The target is a putative nickel-responsive regulator from Halomonadaceae, possibly a single domain of it.

Target sequence: MQRVTITLDDELLEAIDERVRSHNYQGRSEAMRDLLRTGLLDSRQQQPGTSRHCMATLSWVFDHGTRDLAQRLSHLFHVHHALIHTTLEVPLDHDHSLSVAVLKGESQRVHALTERVISERGVRHGRAFMVPIDPDIEEHLHGDQIEPHTHWRVRDS

Starting minibinder sequence: GIKETVTKIKDDIVSIKLSESYIYDGEELTASATQIVKKNKDGKFEVPQSLINNALLAMDIAKELHN

Structure prediction before any mutation:
Amino acid sequence: MQRVTITLDDELLEAIDERVRSHNYQGRSEAMRDLLRTGLLDSRQQQPGTSRHCMATLSWVFDHGTRDLAQRLSHLFHVHHALIHTTLEVPLDHDHSLSVAVLKGESQRVHALTERVISERGVRHGRAFMVPIDPDIEEHLHGDQIEPHTHWRVRDS
Amino acid sequence: GIKETVTKIKDDIVSIKLSESYIYDGEELTASATQIVKKNKDGKFEVPQSLINNALLAMDIAKELHN
């Protein structure tokens, strides 16, 4: 374990101290390590090597004023349809909608799709949340027949 | 009313969109849901109940925001 010294402004330090109290950490070091670990995992959005497959949610704000954005996203989702389960669009105001997509597939392909959508001009507040899953093939009876089925399991970290 | 839009992706795969448009403050807004649907064993594309439920949810949220 290495020691590191950092300088924090007073507002950030008070926020850390409040978190220590509210989350019952043993002290600032434990709280900071947990926040850093969580932040690094969140900022990467996924770990391509943790599992071959994932489920994900992707959310963003769609700016209807952006030229051709609807066509570009429609084309992108058409090309990558195998990764897309469902989408939802809720208008927020005259110019913006909240959009959500549920994705499933190979982790690197799902991640690449989320990065592509988030980086599109006119997409704002994009966020992906990825859950690694593993297949488990089991045999099941369907009537009098035994058939193999894939069962998906959430993978720890 | 609710509008259904079917977009062909492949011979056995379509994208089905359920949407509803309404007037808010003089402009038309649209709430929608979409799902990728494969042919069933009868060779037909059926609208999944999950898509209907998701579309109704989007529409209910939109109406709540704008009422």

All structures and outcomes here are computed rather than measured, with binding predicted from how a model scores the interface.

The first step applies K10D, L29R and K63E to the starting binder, and the variant is far inferior by the score. No reliable pose is predicted. Binder L29 lies against target P91, while K10 only grazes target H81 and K63 has no steady contact. A charged arginine may suit the nonpolar proline ring poorly, but the accompanying charge reversals could also contribute. The start remains the working design.

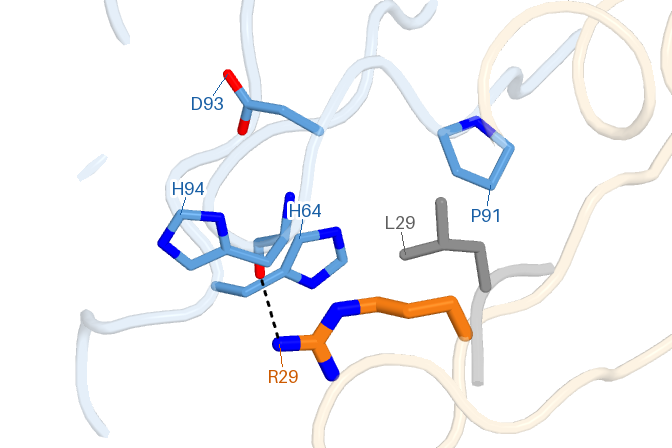
L29R near target P91, D93 and H94, with the old side chain in gray, the new one in orange and target residues in blue. These views use one predicted model apiece and draw its polar contacts as dashes; the discussion ignores those that don't recur across predictions.

Step 2 combines E20Y, L29R and A31V. It too is far inferior, and the model cannot place it with confidence. Binder E20 has no steady contact, whereas L29 and A31, both in strand 3, rest on target P91. The recurrence of L29R adds to the suspicion against arginine there, although a branched valine could also crowd the proline.

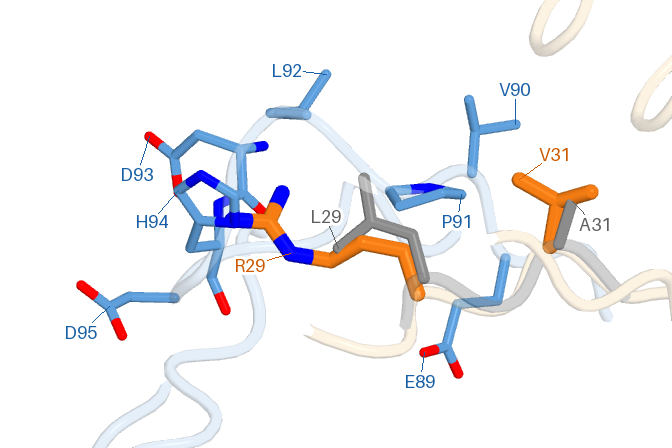
L29R and A31V near target E89 to D95, with the variant overlaid on the earlier design's pose.

With Y24W, E27Q and L56E, step 3 is superior by the score. Binder Y24, in strand 2, hardly reaches target H94, but the larger W24 ring covers both D93 and H94. Binder Q27 keeps the packing of E27 and adds a hydrogen bond to H94. Helix position 56 makes no steady contact in either form. Fuller engagement of this target loop plausibly explains the gain, and all three substitutions enter the working design.

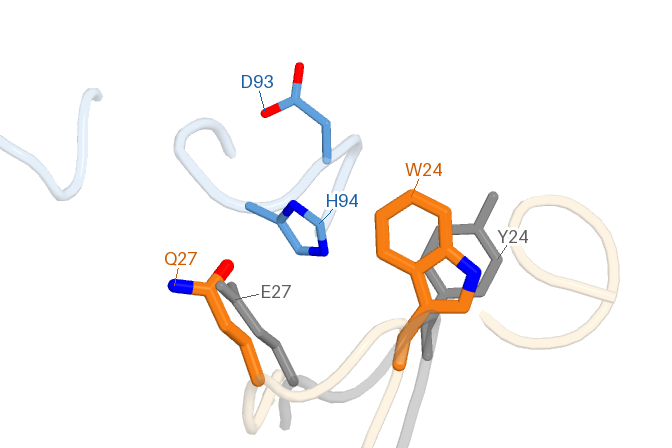
Y24W and E27Q beside target D93 and H94.

Step 4 introduces W24N, Q27H and A58L, giving a far inferior variant. Binder N24 hydrogen-bonds to target H94 but gives up the tryptophan's packing, while H27 behaves much like Q27. In the helix, L58 reaches target V90 as well as L88. However, binder Y22 leaves target P91, binder I61 leaves target V90, and the backbone partner of binder H66 shifts from target L92 to P91. Loss of the ring, displacement by the bulkier leucine, or both may be responsible.

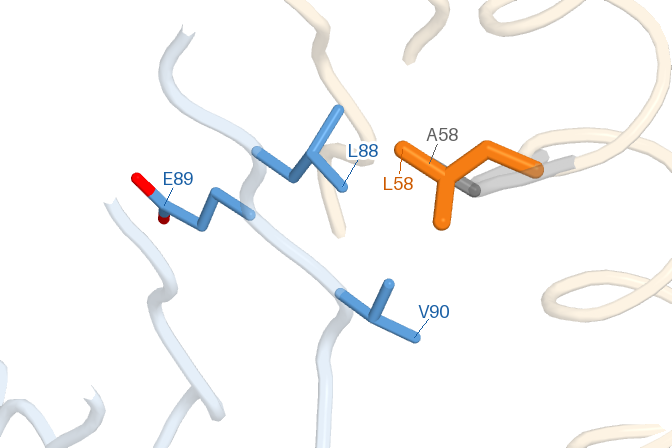
A58L beside target L88, E89 and V90.

In step 5, W24H, A31S and S32Y score as far inferior, with no dependable pose. Histidine offers less surface than binder W24 for covering target D93 and H94. The other substitutions alter strand 3 where binder S32 pairs its backbone with target E89, and the separate effects cannot be resolved.

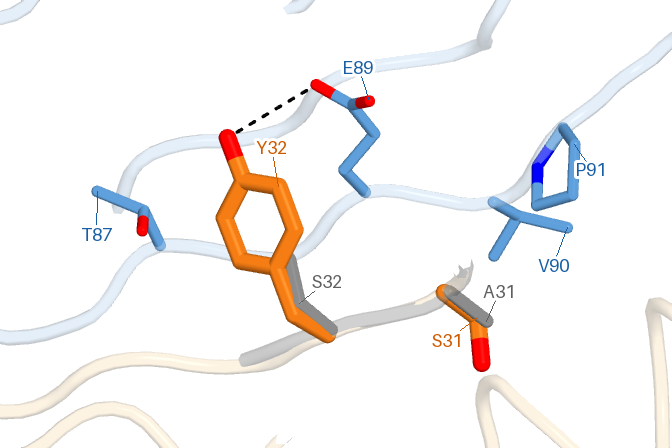
S32Y and A31S near target T87, E89, V90 and P91.

Step 6 makes A31P, E56L and L65F, and the result is inferior. Binder P31 and F65 turn glancing contacts into packing on target P91 and L92, respectively, while position 56 stays off the interface. Yet binder Y22 and A62 both lose target P91. Proline lacks a backbone NH and may distort the strand, and phenylalanine may shift how the helix sits.

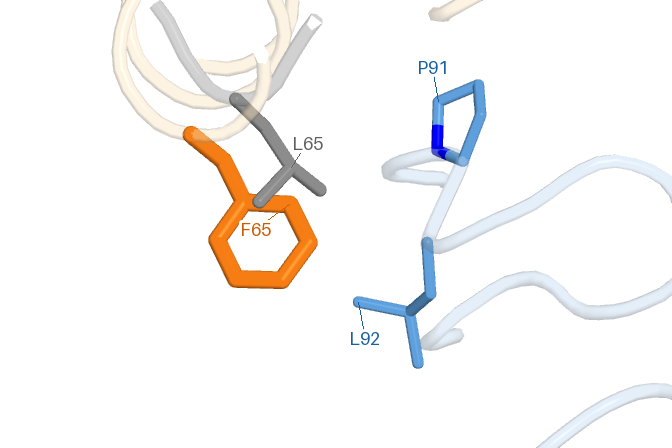
L65F beside target P91 and L92.

K8M, K10H and A31Q make step 7 inferior by the score. Binder M8 brushes target H78 just as lysine does, and H10 loses the faint contact with target H81. The longer Q31 gains nothing on target E89 or P91, and binder A62 no longer rests on P91. Weaker enclosure of that proline is a possible cause.

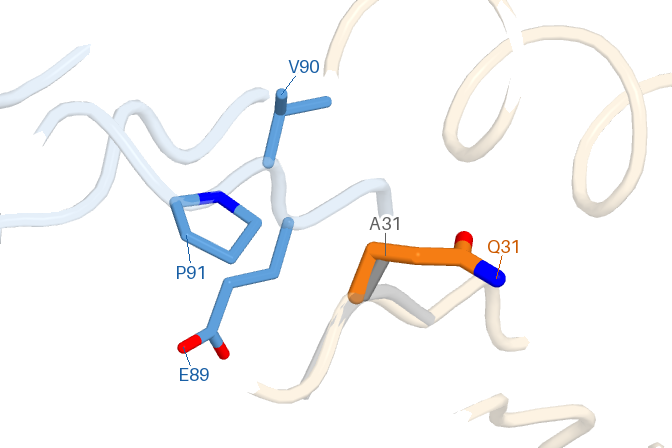
A31Q near target E89, V90 and P91.

Step 8 tests Y22H, S32D and Q35M, which prove far inferior. Binder D32 preserves the backbone bond to target E89 but brings a negative charge close to that glutamate, where repulsion is likely. Binder H22 also drops the contact with target P91, and M35 only skims target H85, against which Q35 packs.

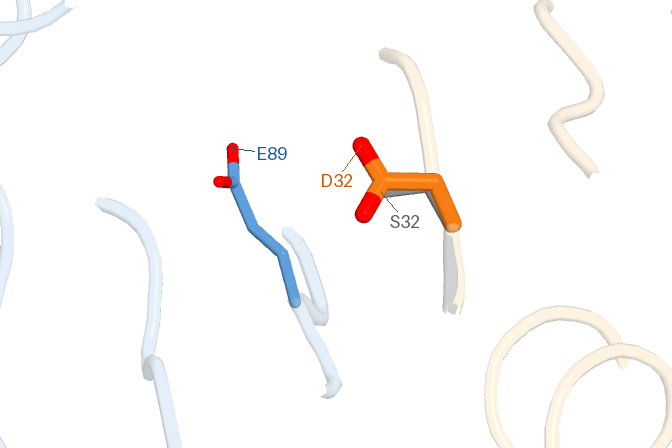
S32D beside target E89.

For step 9, the substitutions are W24Y, Q27E and L65F, and the score marks the variant as inferior. Binder E27 still packs and hydrogen-bonds with target H94, and F65 gains packing on target L92. Binder Y24, however, loses target D93 and scarcely meets H94. This supports a role for the tryptophan's broad ring, though L65F confounds the comparison.

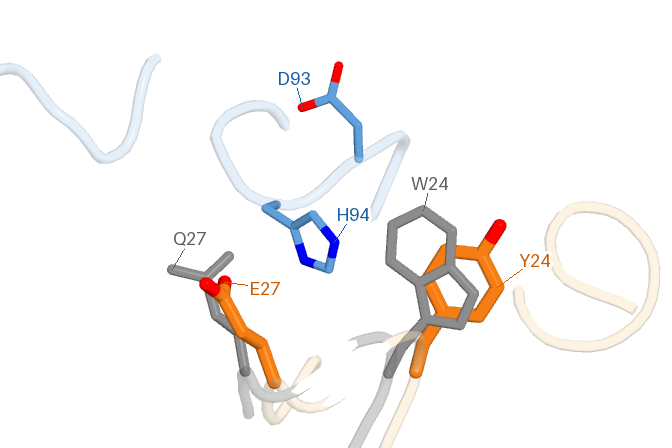
W24Y and Q27E beside target D93 and H94.

Step 10 brings D25E, L29M and T34G, and the variant is superior. In the binder's loop, E25 keeps its packing on target H94 and adds a hydrogen bond from its own backbone. The flexible, nonpolar M29 spans target P91 and H94, where leucine packs only on P91. Binder G34 loses the threonine's side-chain bond to target T87 but bonds to it through the backbone. Binder Q27 gives up its bond to the H94 side chain, so broader coverage of that histidine may be what counts. All three substitutions are carried forward.

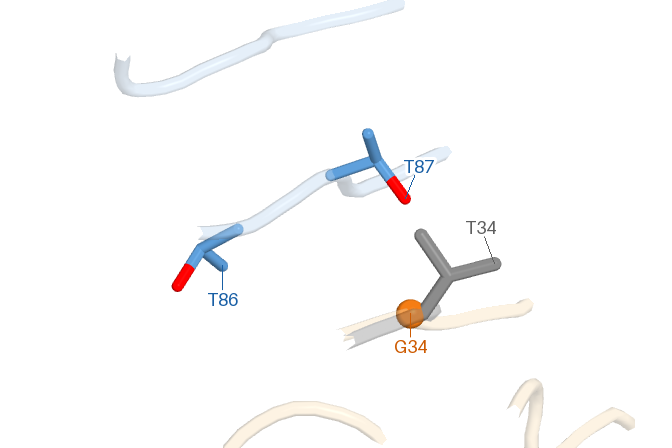
T34G beside target T86 and T87.

Step 11, with Q27E, A31V and H66I, is far inferior and yields no trustworthy pose. Binder H66 packs on target P91 and hydrogen-bonds to the backbone of L92, a bond that an isoleucine side chain cannot make. Valine again adds bulk near target P91, and glutamate adds charge near target H94, so H66I cannot be singled out.

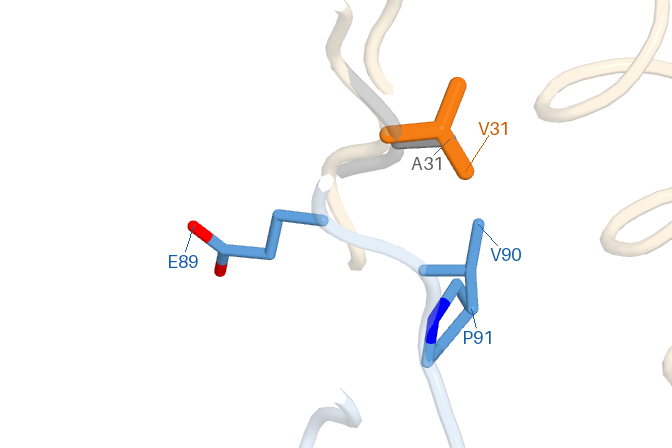
A31V near target E89, V90 and P91.

I23E, E46P and D60S leave step 12 about level with the working design. None of these binder positions, in strand 2, a loop and the helix, holds a steady target contact before or after, which fits the unchanged outcome. The substitutions are not retained.

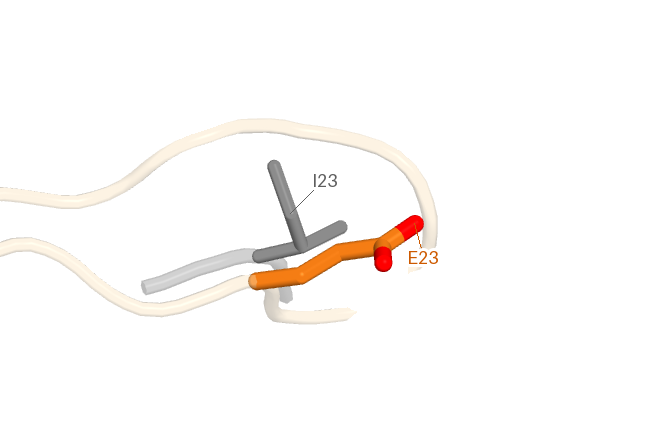
I23E, with no target residue close enough to be drawn.

Step 13 combines I9M, M59I and D60S into a variant that is superior by the score. Binder M9, in strand 1, packs on the target's helical H78 and H81, as isoleucine does. Neighboring binder K10 now packs on H81 too, while binder Y22 loses its packing on target P91. Positions 59 and 60 remain away from the target. Methionine may fit the histidine pair more comfortably, but the contacts explain the gain only in part. All three substitutions join the working design.

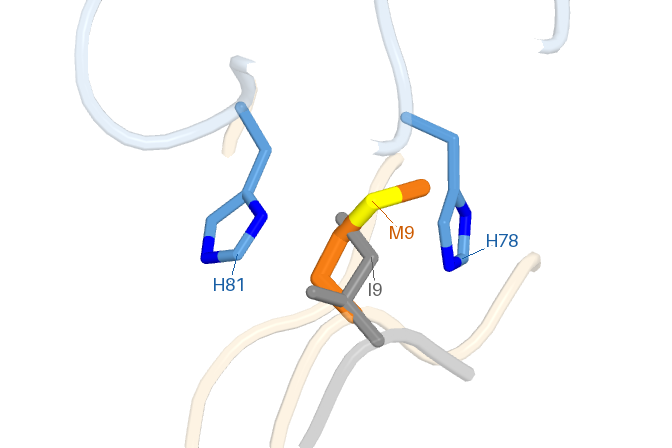
I9M beside target H78 and H81.

In step 14, Q27E, G34T and L65F give an inferior variant. Binder E27 still packs on target H94 but loses the bond to its backbone, which the glutamine amide can donate and a carboxylate cannot. Binder T34 adds side-chain hydrogen bonds to target T87, evidently without offsetting the cost. Binder F65 packs on target L92, which L65 already does in this working design, so its extra bulk brings no new partner.

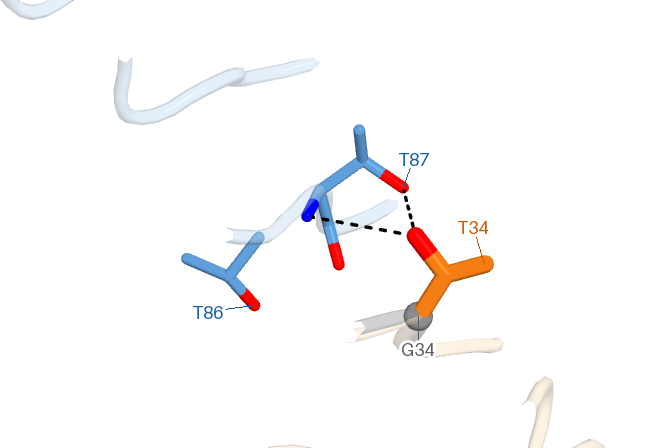
G34T beside target T86 and T87.

Step 15 applies Q27L, Q35N and A62S. The outcome is far inferior, and the pose is uncertain. Leucine cannot reproduce the bond from binder Q27 to the backbone of target H94, and asparagine has less reach than binder Q35 toward target H85. Serine places a hydroxyl where binder A62 meets the nonpolar target P91. Any of these could contribute.

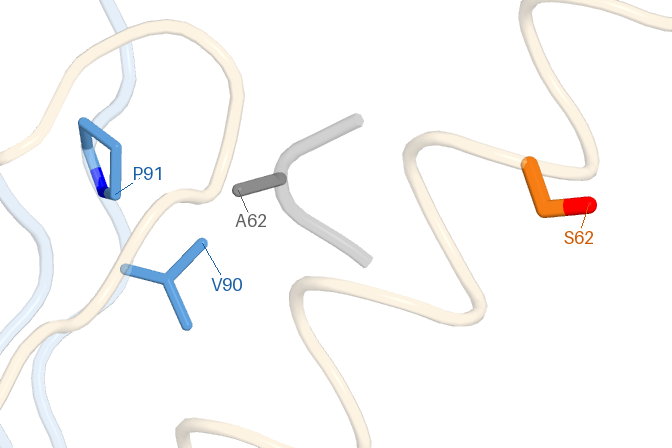
A62S near target V90 and P91, with the variant overlaid on the earlier design's pose.

Q27D, S32A and I36E, in step 16, likewise score as far inferior and leave the binder without a reliable placement. Aspartate removes the amide donor at position 27, and glutamate puts a charge where binder I36 packs on target I84. These seem likelier causes than S32A, since binder S32 bonds to target E89 through its backbone.

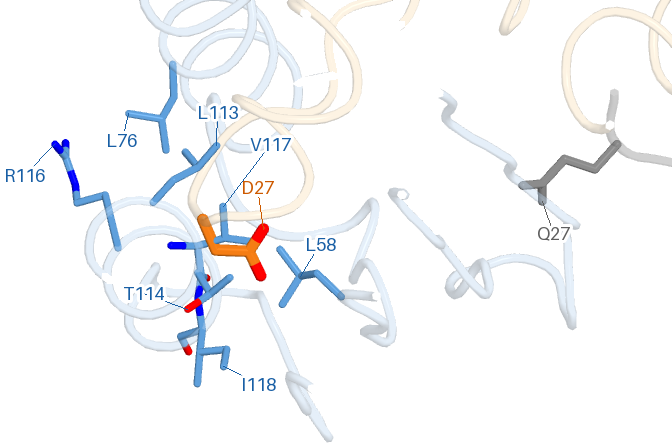
Q27D with target L58, L76, L113, T114 and R116 to I118, the variant being overlaid on the earlier design's pose.

Step 17 shortens side chains through I36V, A58G and L65V, and is inferior by the score. Binder V36 retains both the packing on target I84 and the backbone bond to H85. The losses fall in the helix, where G58 only grazes target L88 and V65 no longer holds target L92. Reduced nonpolar contact is the likely cost, and glycine may also destabilize the helix.

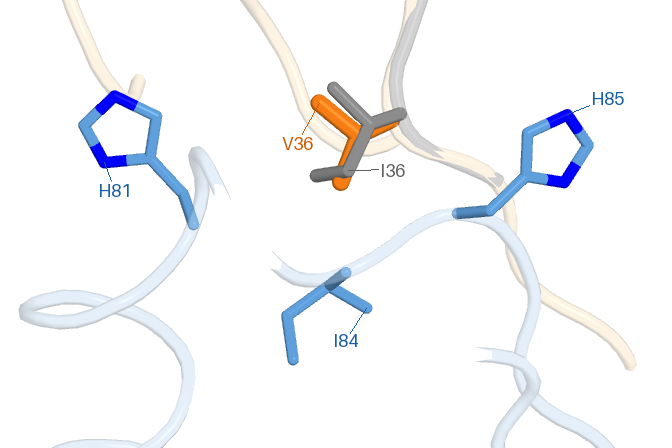
I36V near target H81, I84 and H85.

Step 18 introduces M9Q, Y22I and E25Y, with a far inferior result. Binder Q9 exchanges packing on target H78 for a hydrogen bond, I22 loses a faint contact with target P91, and Y25 hardly meets target H94. Binder I36 and L65 also lose target I84 and L92. New packing on target V90 and D93 does not compensate, suggesting a less favorable seating overall.

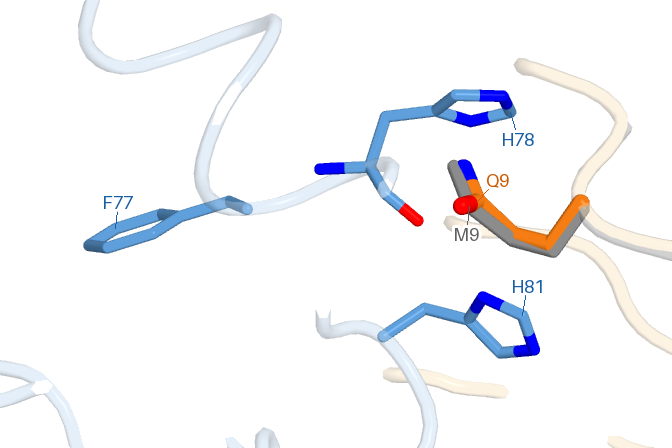
M9Q near target F77, H78 and H81.

With M9K, I36L and L65R, step 19 is far inferior. Binder K9, like Q9, hydrogen-bonds to target H78 instead of packing on it, and binder K10 loses target H81. Binder L36 keeps the backbone bond to target H85 but loses I84, possibly because it branches farther from the backbone than isoleucine or valine. Binder R65 packs on target L92 and adds a bond to its backbone, so polar gains again fail to offset lost packing.

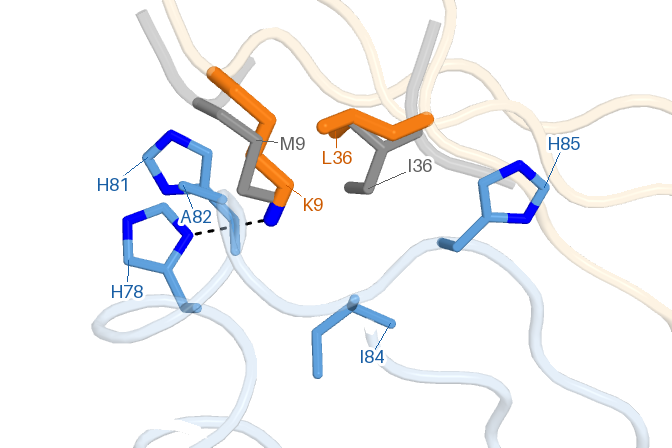
I36L and M9K near target H78, H81, A82, I84 and H85.

The best design overall is the working design from step 13, which is far superior to the start by the score and has a confidently predicted interface. It carries I9M, Y24W, D25E, E27Q, L29M, T34G, L56E, M59I and D60S.

Final sequence: GIKETVTKMKDDIVSIKLSESYIWEGQEMTASAGQIVKKNKDGKFEVPQSLINNAELAISIAKELHN

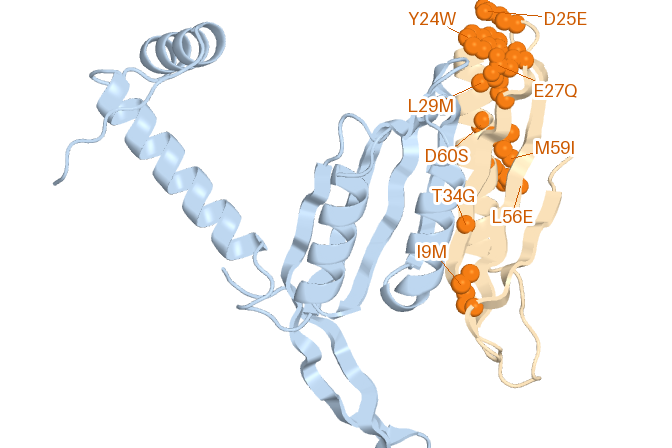
The final complex, with the target in pale blue, the binder in pale orange and side chains that differ from the start as orange spheres.

Because substitutions come in groups, the preferences at individual positions are inferences. The predictions favor a binder strand that pairs with the target's strand, joining binder positions 32, 34 and 36 to target E89, T87 and H85 through backbone hydrogen bonds. Glycine suffices at 34, and Q35 packs on target H85. Position 36 appears to need a beta-branched nonpolar residue to meet target I84.

At one end of this pairing, the predictions favor a nonpolar residue such as methionine at binder position 9 against target H78 and H81, with K10 and I13 also covering H81. At the other, they favor surrounding target H94 with a broad ring at 24, glutamate at 25, an amide donor at 27 and a flexible nonpolar chain at 29. The binder helix does best with alanines at 58 and 62 against target L88 and P91, leucine at 65 against L92, and H66 bonding to the L92 backbone.

The predictions disfavor replacing binder A31, placing an acidic residue beside target E89, putting charge at 29 or 36, and using phenylalanine at 65. They also argue against trading packing on target H78 or H94 for hydrogen bonds.